The binder covers a strongly acidic surface of a tRNA adenosine deaminase from Corynebacterium. Aspartates and glutamates crowd its helices and loops, with a few tyrosines and other uncharged side chains among them. The binder is a 66-residue helical miniprotein, rich in lysine and arginine.

Target sequence: MQTHARRPAKIRNMSNTDSFDTIAVVATSTEHGWALRELPDDATDSLESLVDHLRSERAEGAVLGLVCIEDSWCAIVRPVPGGVGILMSDATAAIDDYLATDMLDELDVDTPTEEEADEADENDTPWPEGEFDMLEDLGVSEQLLTVVFDDPEYYPAEQLICVAEELGFDEELSDLLDANLPDDEDDDD

Starting binder: MLKLIKKASKAERKKFREKLGMGSEKPPRELYKEYKRELRRAKLRVLKTPEGREEKERERERRERR

In silico complex, binder last:
């Protein structure tokens, strides 16, 4: 066990939005606020794996999965009775990403074509997809999620931080993102 | 396969980190967009090989059985 522990790099003075690898976080609502925990690497292999990890949480309140994939796109995933709520920052990710494909399949949305993705990129047009009202009962309005995810100036980790701020766990999420930065002093070759 | 895709992704992320340098704030918008384009291109190159297509087919079949 101890031989697999990695010491996180010292917190750096760079923004959490600068250059993240893939991370998955579970946030669970408790009577004292939110408790956050990083999920293992295999949680992002598929939507099934992610949801299995989220449903295994023993929580009395809401459970949210927050994922940032390859510093390229992010998603919020919420298990609910009878299904799972999903909002993803970029549906075009499904062109080349299995997890994003799983999410569009769950949403019953066709994957954009490469031509459509190229046009959106040329026009600097975000392509969020999913349920913008999935956090309404938690106090995060559909309007807020729409504004955050429609803004081309937001990077994926920033979008997750904006949502976390509205829910009250942005400092905790920021700490986890800082610990996950690829700039640890141990070489990752 | 998933492993091949992850390897291609890791290579592009390393290149992007090297272009950013040390202590950068938010990446410049154009550099970030270039990274996303290069990432997609690298991943699609793997997915469009015969090996990559066979792996994607096996993964799709596994999901459909559920």
């Amino acid at each position: 066990m101890q031989t697999h522990a990695r010491r996180p790099a010292k917190i750096r003075n760079m923004s959490n939005t600068d250059s993240f690898d893939t991370i998955a976080v579970v946030a669970t609502s408790t009577e004292h606020g939110w408790a956050l925990r990083e999920l293992p690497d295999d949680a992002t292999d598929s939507l099934e794996s992610l949801v299995d990890h989220l449903r295994s949480e023993r929580a009395e309140g809401a459970v949210l999965g927050l994922v940032c994939i390859e510093d390229s796109w992010c998603a919020i995933v919420r298990p609910v009775p009878g299904g799972v709520g999903i909002l993803m920052s970029d549906a075009t990710a499904a062109i080349d990403d299995y997890l994003a494909t799983d999410m569009l399949d769950e949403l019953d949305v066709d994957t954009p074509t490469e031509e459509e993705a190229d046009e959106a990129d040329e026009n600097d047009t975000p392509w969020p997809e999913g349920e913008f009202d999935m956090l309404e009962d938690l106090g995060v309005s559909e309007q807020l999620l729409t504004v955050v995810f429609d803004d081309p100036e937001y990077y994926p980790a920033e979008q997750l931080i904006c949502v976390a701020e509205e829910l009250g766990f942005d400092e905790e999420l920021s700490d986890l993102l800082d610990a996950n930065l690829p700039d640890d002093e141990d070489d990752d070759d | 396969m998933l492993k091949l895709i992850k390897k291609a992704s890791k290579a592009e992320r390393k290149k992007f980190r090297e272009k950013l340098g040390m202590g950068s704030e938010k990446p410049p918008r154009e550099l970030y967009k270039e990274y996303k384009r290069e990432l997609r291109r690298a991943k699609l190159r793997v997915l469009k090989t015969p090996e990559g297509r066979e792996e994607k087919e096996r993964e799709r079949e596994r999901r459909e059985r559920r």

All structures and effects on binding described here are computer predictions, not laboratory measurements. Each mutant is built on the baseline, the best design so far, and compared with it. Swapped residues always belong to the binder.

## Mutant 1: positions 36 and 66

With methionine in place of Lys36 and tyrosine in place of Arg66, the mutant ranks far lower than the starting design. Lys36, on the second helix, forms a salt bridge with the target's Asp90 and a hydrogen bond to its Ser72 backbone; Arg66, at the binder's tail, pairs with the target's Glu48. Neither replacement is charged, and no reliable binding pose emerges. Either loss could be responsible.

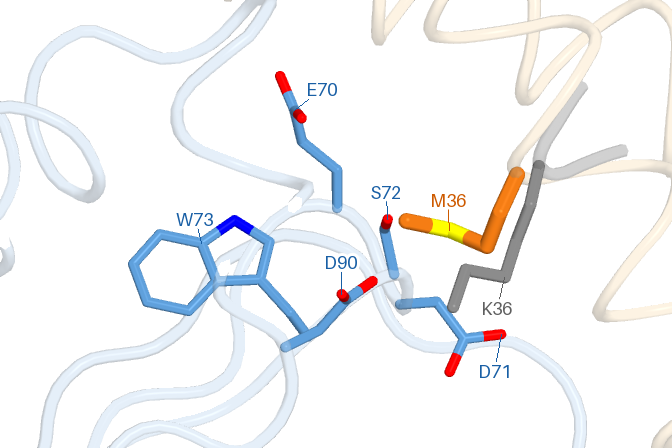
Methionine in place of Lys36, overlaid on the earlier pose near the target's Ser72 and Asp90, with the old side chain gray, the new one orange and target residues blue. Dashes in these pictures mark polar contacts in a single prediction; the discussion ignores those that don't recur across predictions.

## Mutant 2: position 36

Arginine in place of Lys36 leaves the ranking about level. It keeps both the bond to the target's Ser72 backbone and the bridge to Asp90, suggesting that either long, positive side chain can serve here. A few contacts elsewhere lapse, including the binder's Arg66 bridge, without evident cost. Lysine stays.

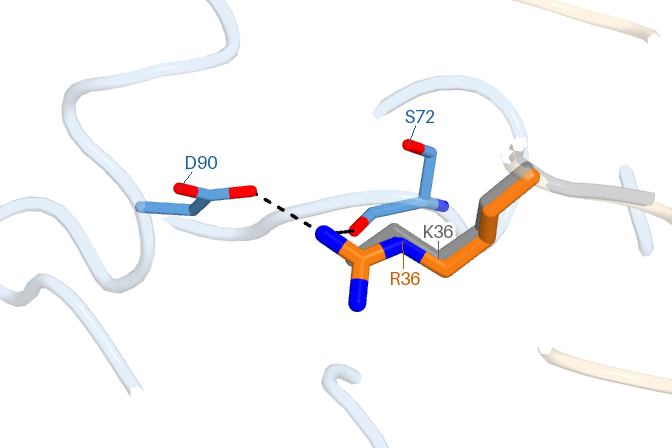
Arginine in place of Lys36, with the target's Ser72 and Asp90.

## Mutant 3: positions 17 and 36

Alanine in place of Arg17, together with arginine in place of Lys36, is far inferior by the score. The complex cannot be modelled with confidence. Since the position 36 swap is tolerated alone, suspicion falls on the loss of Arg17, which reaches from the first helix to pair with the target's Asp21 and rest against Pro182. Alanine has neither the charge nor the length for that.

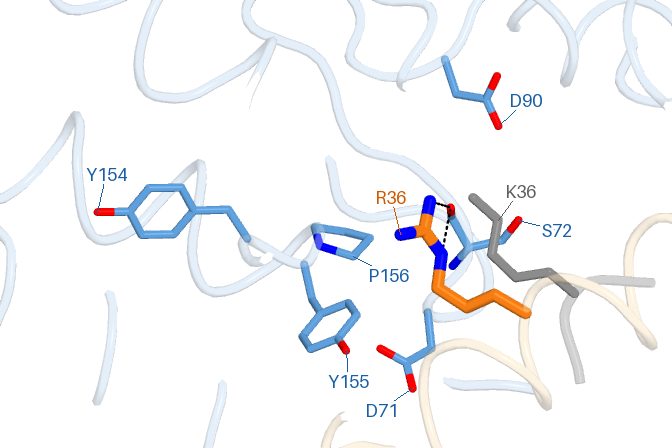
Arginine in place of Lys36, near the target's Asp71, Ser72, Asp90 and Tyr155.

## Mutant 4: positions 29 and 40

This mutant carries tyrosine in place of Arg29 and threonine in place of Arg40, and it ranks much lower. In the baseline, Arg29 pairs with the target's Asp124 and touches Tyr155, while Arg40 bonds to the target's Thr92, lies against Ile95 and pairs with Asp96. Removing two charges from the second helix plausibly explains why no dependable pose remains, but their shares cannot be separated.

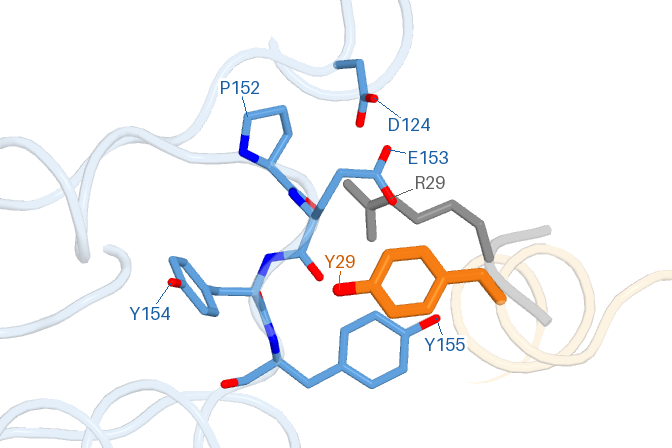
Tyrosine in place of Arg29, overlaid on the earlier pose near the target's Asp124 and Tyr155.

## Mutant 5: positions 36 and 56

Glutamate in place of Lys36 and arginine in place of Lys56 give a design that is greatly inferior by the score. Its placement on the target is uncertain. The swap at 56, beside the target's Tyr98, conserves charge, whereas glutamate at 36 would face the equally negative Asp90 of the target. Repulsion is the likelier cause, though neither swap is tested alone.

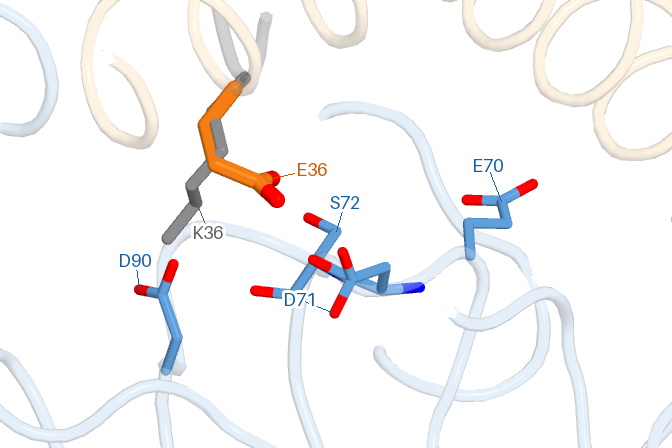
Glutamate in place of Lys36, overlaid on the earlier pose near the target's Glu70, Ser72 and Asp90.

## Mutant 6: positions 13 and 55

With lysine in place of Arg13 and arginine in place of Glu55, the ranking falls far lower. Arg13 bridges the target's Asp21 and Glu70, but the lysine holds neither, perhaps because it lacks arginine's broad bonding head. The new Arg55 does reach the target's Tyr98. However, the pose shifts, and the first helix loses its contacts with the target's Asp45 and Glu70.

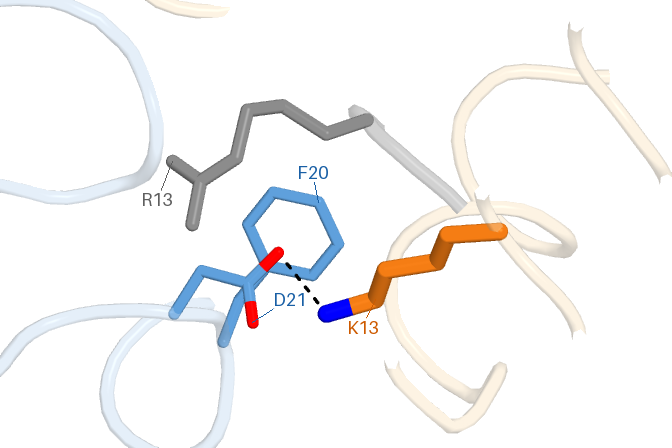
Lysine in place of Arg13, with the old binder overlaid on the new pose near the target's Phe20 and Asp21.

## Mutant 7: positions 16 and 35

Here aspartate stands in place of Phe16 and asparagine in place of Tyr35, and the mutant ranks lower. Phe16 only grazes the target's Asp71, while Tyr35 hydrogen-bonds to the backbone of its Glu70. Neither smaller replacement keeps a lasting contact, and the binder moves, loosening its first helix. Lost reach and added negative charge may both contribute.

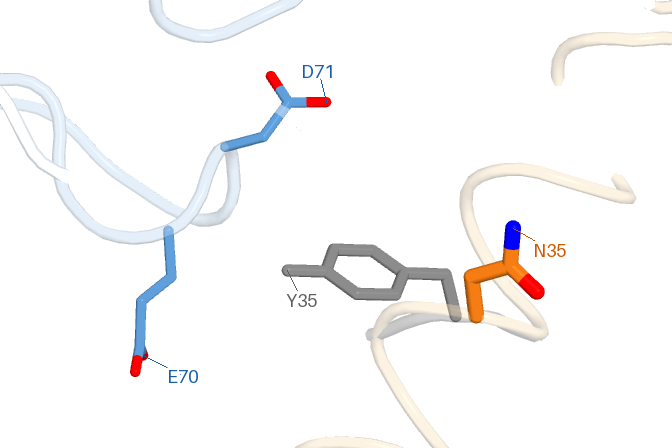
Asparagine in place of Tyr35, with the target's Glu70 and Asp71.

## Mutant 8: position 35

Arginine in place of Tyr35 is roughly equal by the score. It keeps the bond to the target's Glu70 backbone and adds bonds to Asp71 and Ser72. As the pose shifts, the third helix gains contacts with the target's Tyr98 and Thr101, but the first loses its hold on Asp45 and Glu70. Gains and losses appear to cancel, and tyrosine is retained.

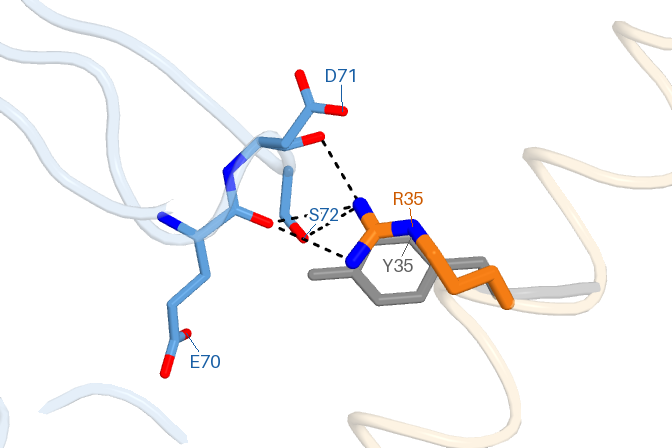
Arginine in place of Tyr35, with the target's Glu70, Asp71 and Ser72.

## Mutant 9: position 59

With arginine in place of Glu59, the design ranks higher. The glutamate, on the third helix, has no stable partner. Arginine pairs with the target's Asp102, lies against Tyr98 and hydrogen-bonds to the Asp45 backbone. An idle negative charge near acidic residues has become a complementary one, which probably explains the gain. This mutant becomes the baseline.

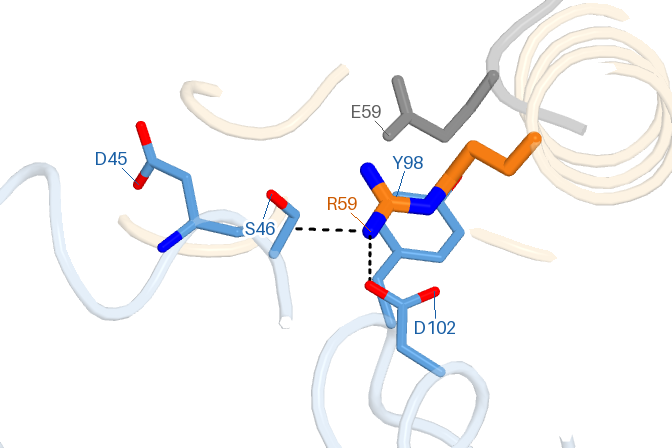
Arginine in place of Glu59, with the target's Asp45, Tyr98 and Asp102.

## Mutant 10: positions 18 and 56

Arginine in place of Glu18 plus phenylalanine in place of Lys56 is inferior by the score. Position 18 makes no lasting contact either way. Phenylalanine settles against the target's Tyr98 and Thr101, where lysine only brushes Tyr98, while the binder's Arg13 loses a bond to the target's Phe20 backbone. These contacts do not clearly explain the decline.

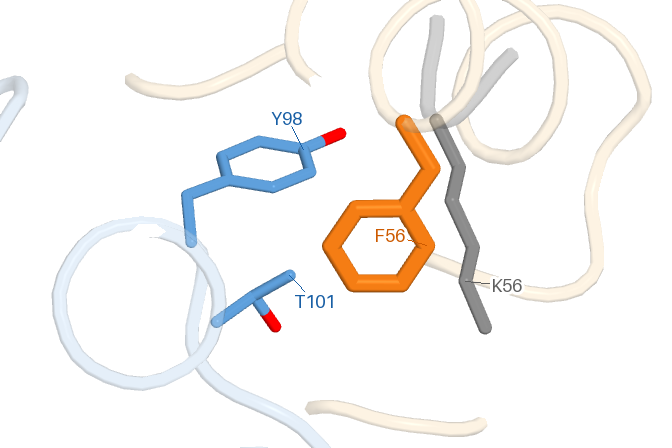
Phenylalanine in place of Lys56, with the target's Tyr98 and Thr101.

## Mutant 11: positions 17 and 39

Given valine in place of Arg17 and tyrosine in place of Leu39, the binder ranks far lower. No trustworthy pose is found. In this baseline Arg17 bonds to the target's Asp18 backbone and touches Pro182, and shortening it again accompanies a steep drop. Yet tyrosine might also crowd the target's Glu70 and Ser72, which Leu39 only skims.

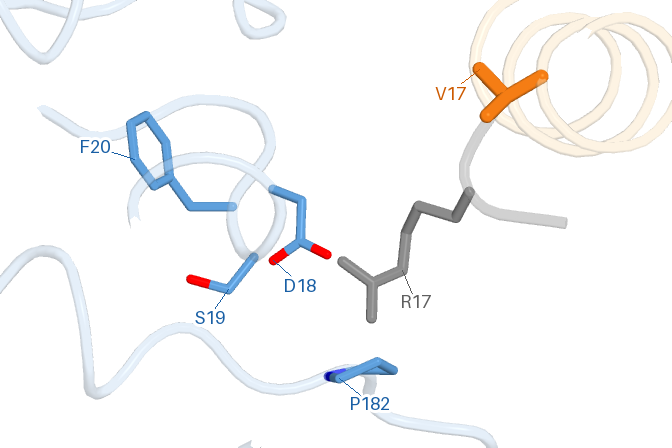
Valine in place of Arg17, overlaid on the earlier pose near the target's Asp18, Ser19 and Pro182.

## Mutant 12: positions 26 and 29

Histidines in place of both Lys26 and Arg29 leave the score essentially unchanged. The originals form salt bridges, Lys26 from its loop to the target's Glu158, and Arg29 to the target's Asp124 and Glu153. His26 instead hydrogen-bonds to the target's Asp71, and His29 to Asp124. Polar contacts without a full charge seem sufficient here. Neither swap is kept.

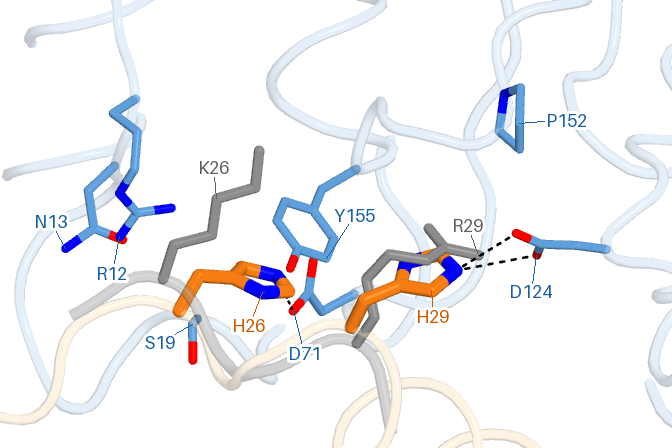
Histidines in place of Lys26 and Arg29, with target residues including Asp71, Asp124 and Tyr155.

## Mutant 13: positions 21 and 48

Leucine in place of Gly21, combined with arginine in place of Lys48, is superior by the score. Leucine reaches the target's Thr17, where glycine offers no side chain, and it may also steady the first helix. Arginine preserves lysine's salt bridge with the target's Glu114. Either swap could supply the gain, and both enter the baseline.

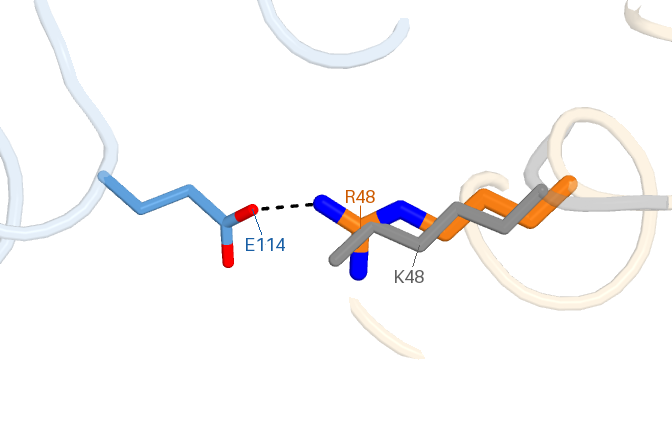
Arginine in place of Lys48, with the target's Glu114.

## Mutant 14: positions 6 and 36

With threonine in place of Lys6 and asparagine in place of Lys36, the mutant ranks much lower. Their salt bridges, to the target's Asp45 and Asp90 respectively, both vanish, although asparagine still bonds to Ser72. The binder shifts, and its Leu2 and Ile5 leave the target's Tyr98. This fits a need for positive charge at 36 without isolating it.

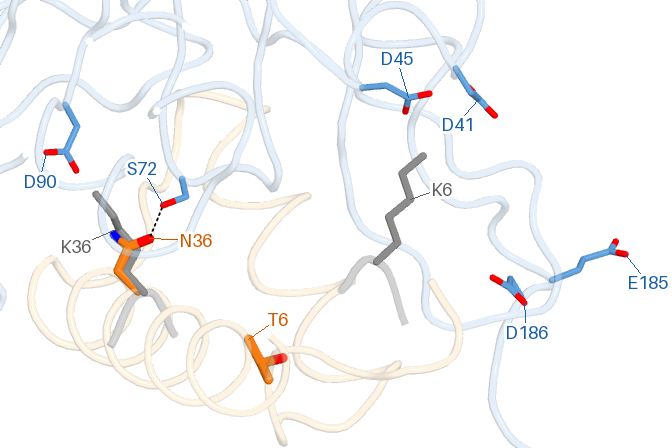
Threonine in place of Lys6 and asparagine in place of Lys36, with target residues including Asp45, Ser72 and Asp90.

## Mutant 15: positions 9 and 18

Tyrosine in place of Ser9 and arginine in place of Glu18 lift the design to a higher rank. Serine hydrogen-bonds to the target's Glu70; the longer tyrosine rests against Glu70 and bonds to Asp21 instead. Arg18 has no steady partner, though its charge may help at a distance, so the credit is uncertain. The binder's Lys6 bridge lapses while its Arg63 gains one to the target's Asp102. Both swaps are carried forward.

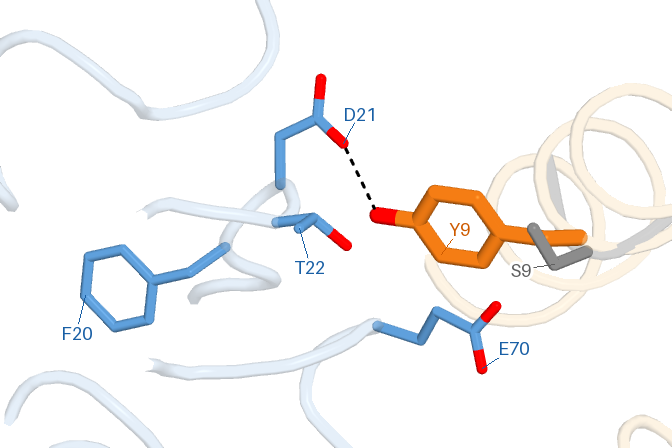
Tyrosine in place of Ser9, with the target's Asp21 and Glu70.

## Mutant 16: position 2

Aspartate in place of Leu2 is far inferior by the score. Leucine, at the start of the first helix, nestles against the target's Asp45 and Tyr98. Aspartate likely forfeits that nonpolar contact and repels Asp45, and this single swap is enough to leave the pose unresolved.

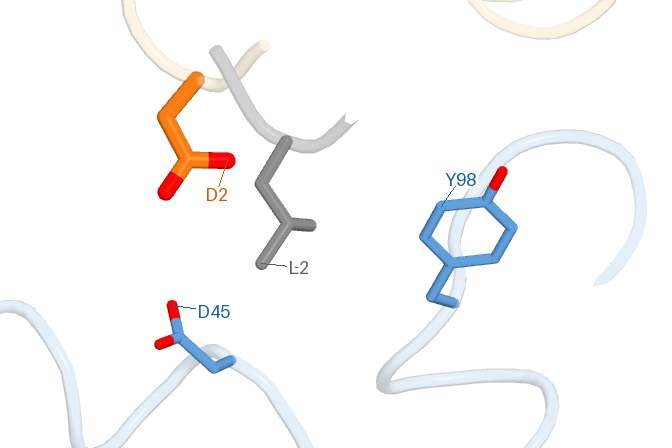
Aspartate in place of Leu2, with the target's Asp45 and Tyr98.

## Mutant 17: position 19

With glutamate in place of Lys19, the ranking hardly moves. Neither side chain makes sustained contact with the target, which suggests that a charge reversal can be tolerated away from the interface. The baseline keeps lysine.

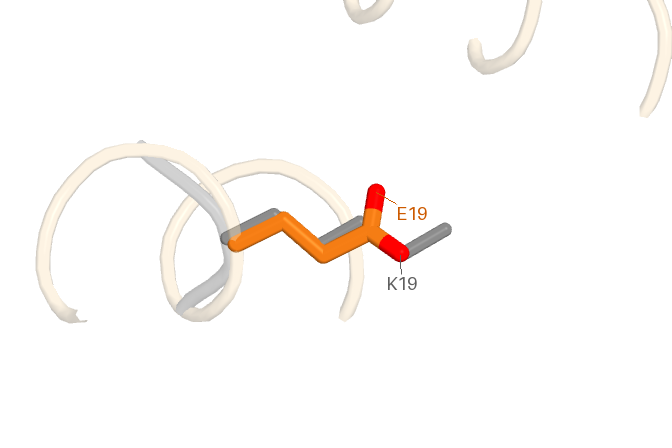
Glutamate in place of Lys19, with no target residue close enough to be drawn.

## Mutant 18: position 20

Glycine in place of Leu20 ranks far lower. Leucine's contact with the target's Thr17 disappears, the pose shifts, and the binder's Leu2 and Ile5 come away from the target's Tyr98. Since the effect spreads so far, the flexible glycine may be weakening the first helix as well as removing a contact.

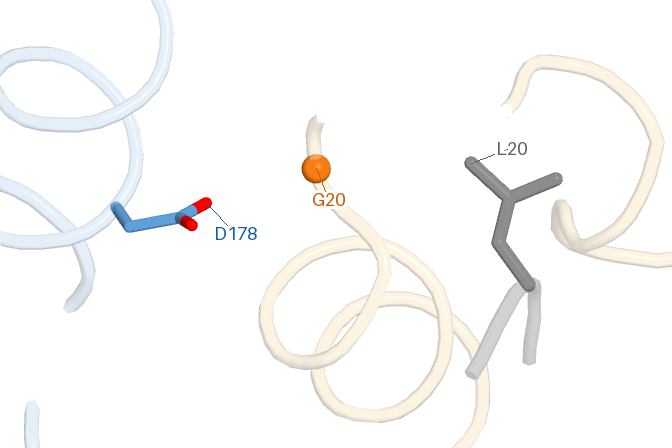
Glycine in place of Leu20, with the old binder overlaid on the new pose and the target's Asp178 drawn.

## What the target wants

The best design is mutant 15, which carries Tyr9, Arg18, Leu21, Arg48 and Arg59. It ranks far higher than the starting binder, and its interface is predicted with confidence.

Final binder: MLKLIKKAYKAERKKFRRKLLMGSEKPPRELYKEYKRELRRAKLRVLRTPEGREEKERRRERRERR

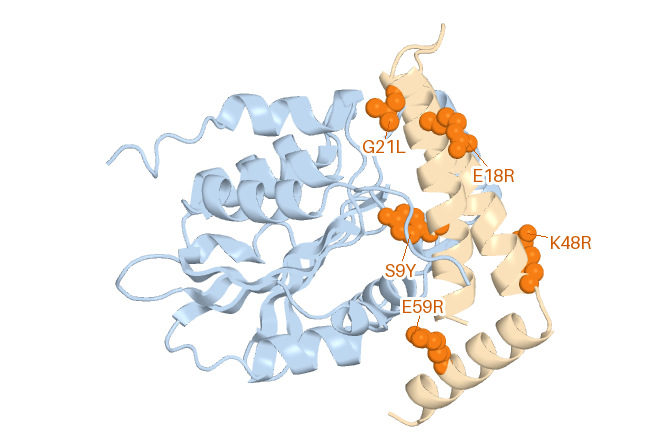
The whole final complex, with the target pale blue, the binder pale orange and side chains that differ from the start shown as orange spheres.

The predictions favor long, positive side chains aimed at the target's acidic groups. On the binder's second helix, lysine or arginine at 36 meets Asp90, Arg40 meets Asp96, Lys43 meets Glu70, Asp96 and Asp97, and Arg48 meets Glu114. On the third, Arg59 reaches the target's Asp102 and is the one improvement traced to a single swap. Arginines at 13 and 17, near the target's Asp21 and Pro182, appear worth keeping, although both are changed only alongside other swaps.

Uncharged contacts matter too. The models favor leucine at binder position 2, against the target's Tyr98, and at 20, against Thr17. Near the target's Glu70, they accommodate tyrosine at binder position 9 and a long hydrogen-bond donor, tyrosine or arginine, at 35. Positions 19, 26 and 29 allow some variation.

The predictions argue against acidic side chains facing the target's acids, glycine at 20, and shortening or neutralizing the residues at 17 and 36. They also give no reliable reward for extra local contacts when the first helix loses its grip.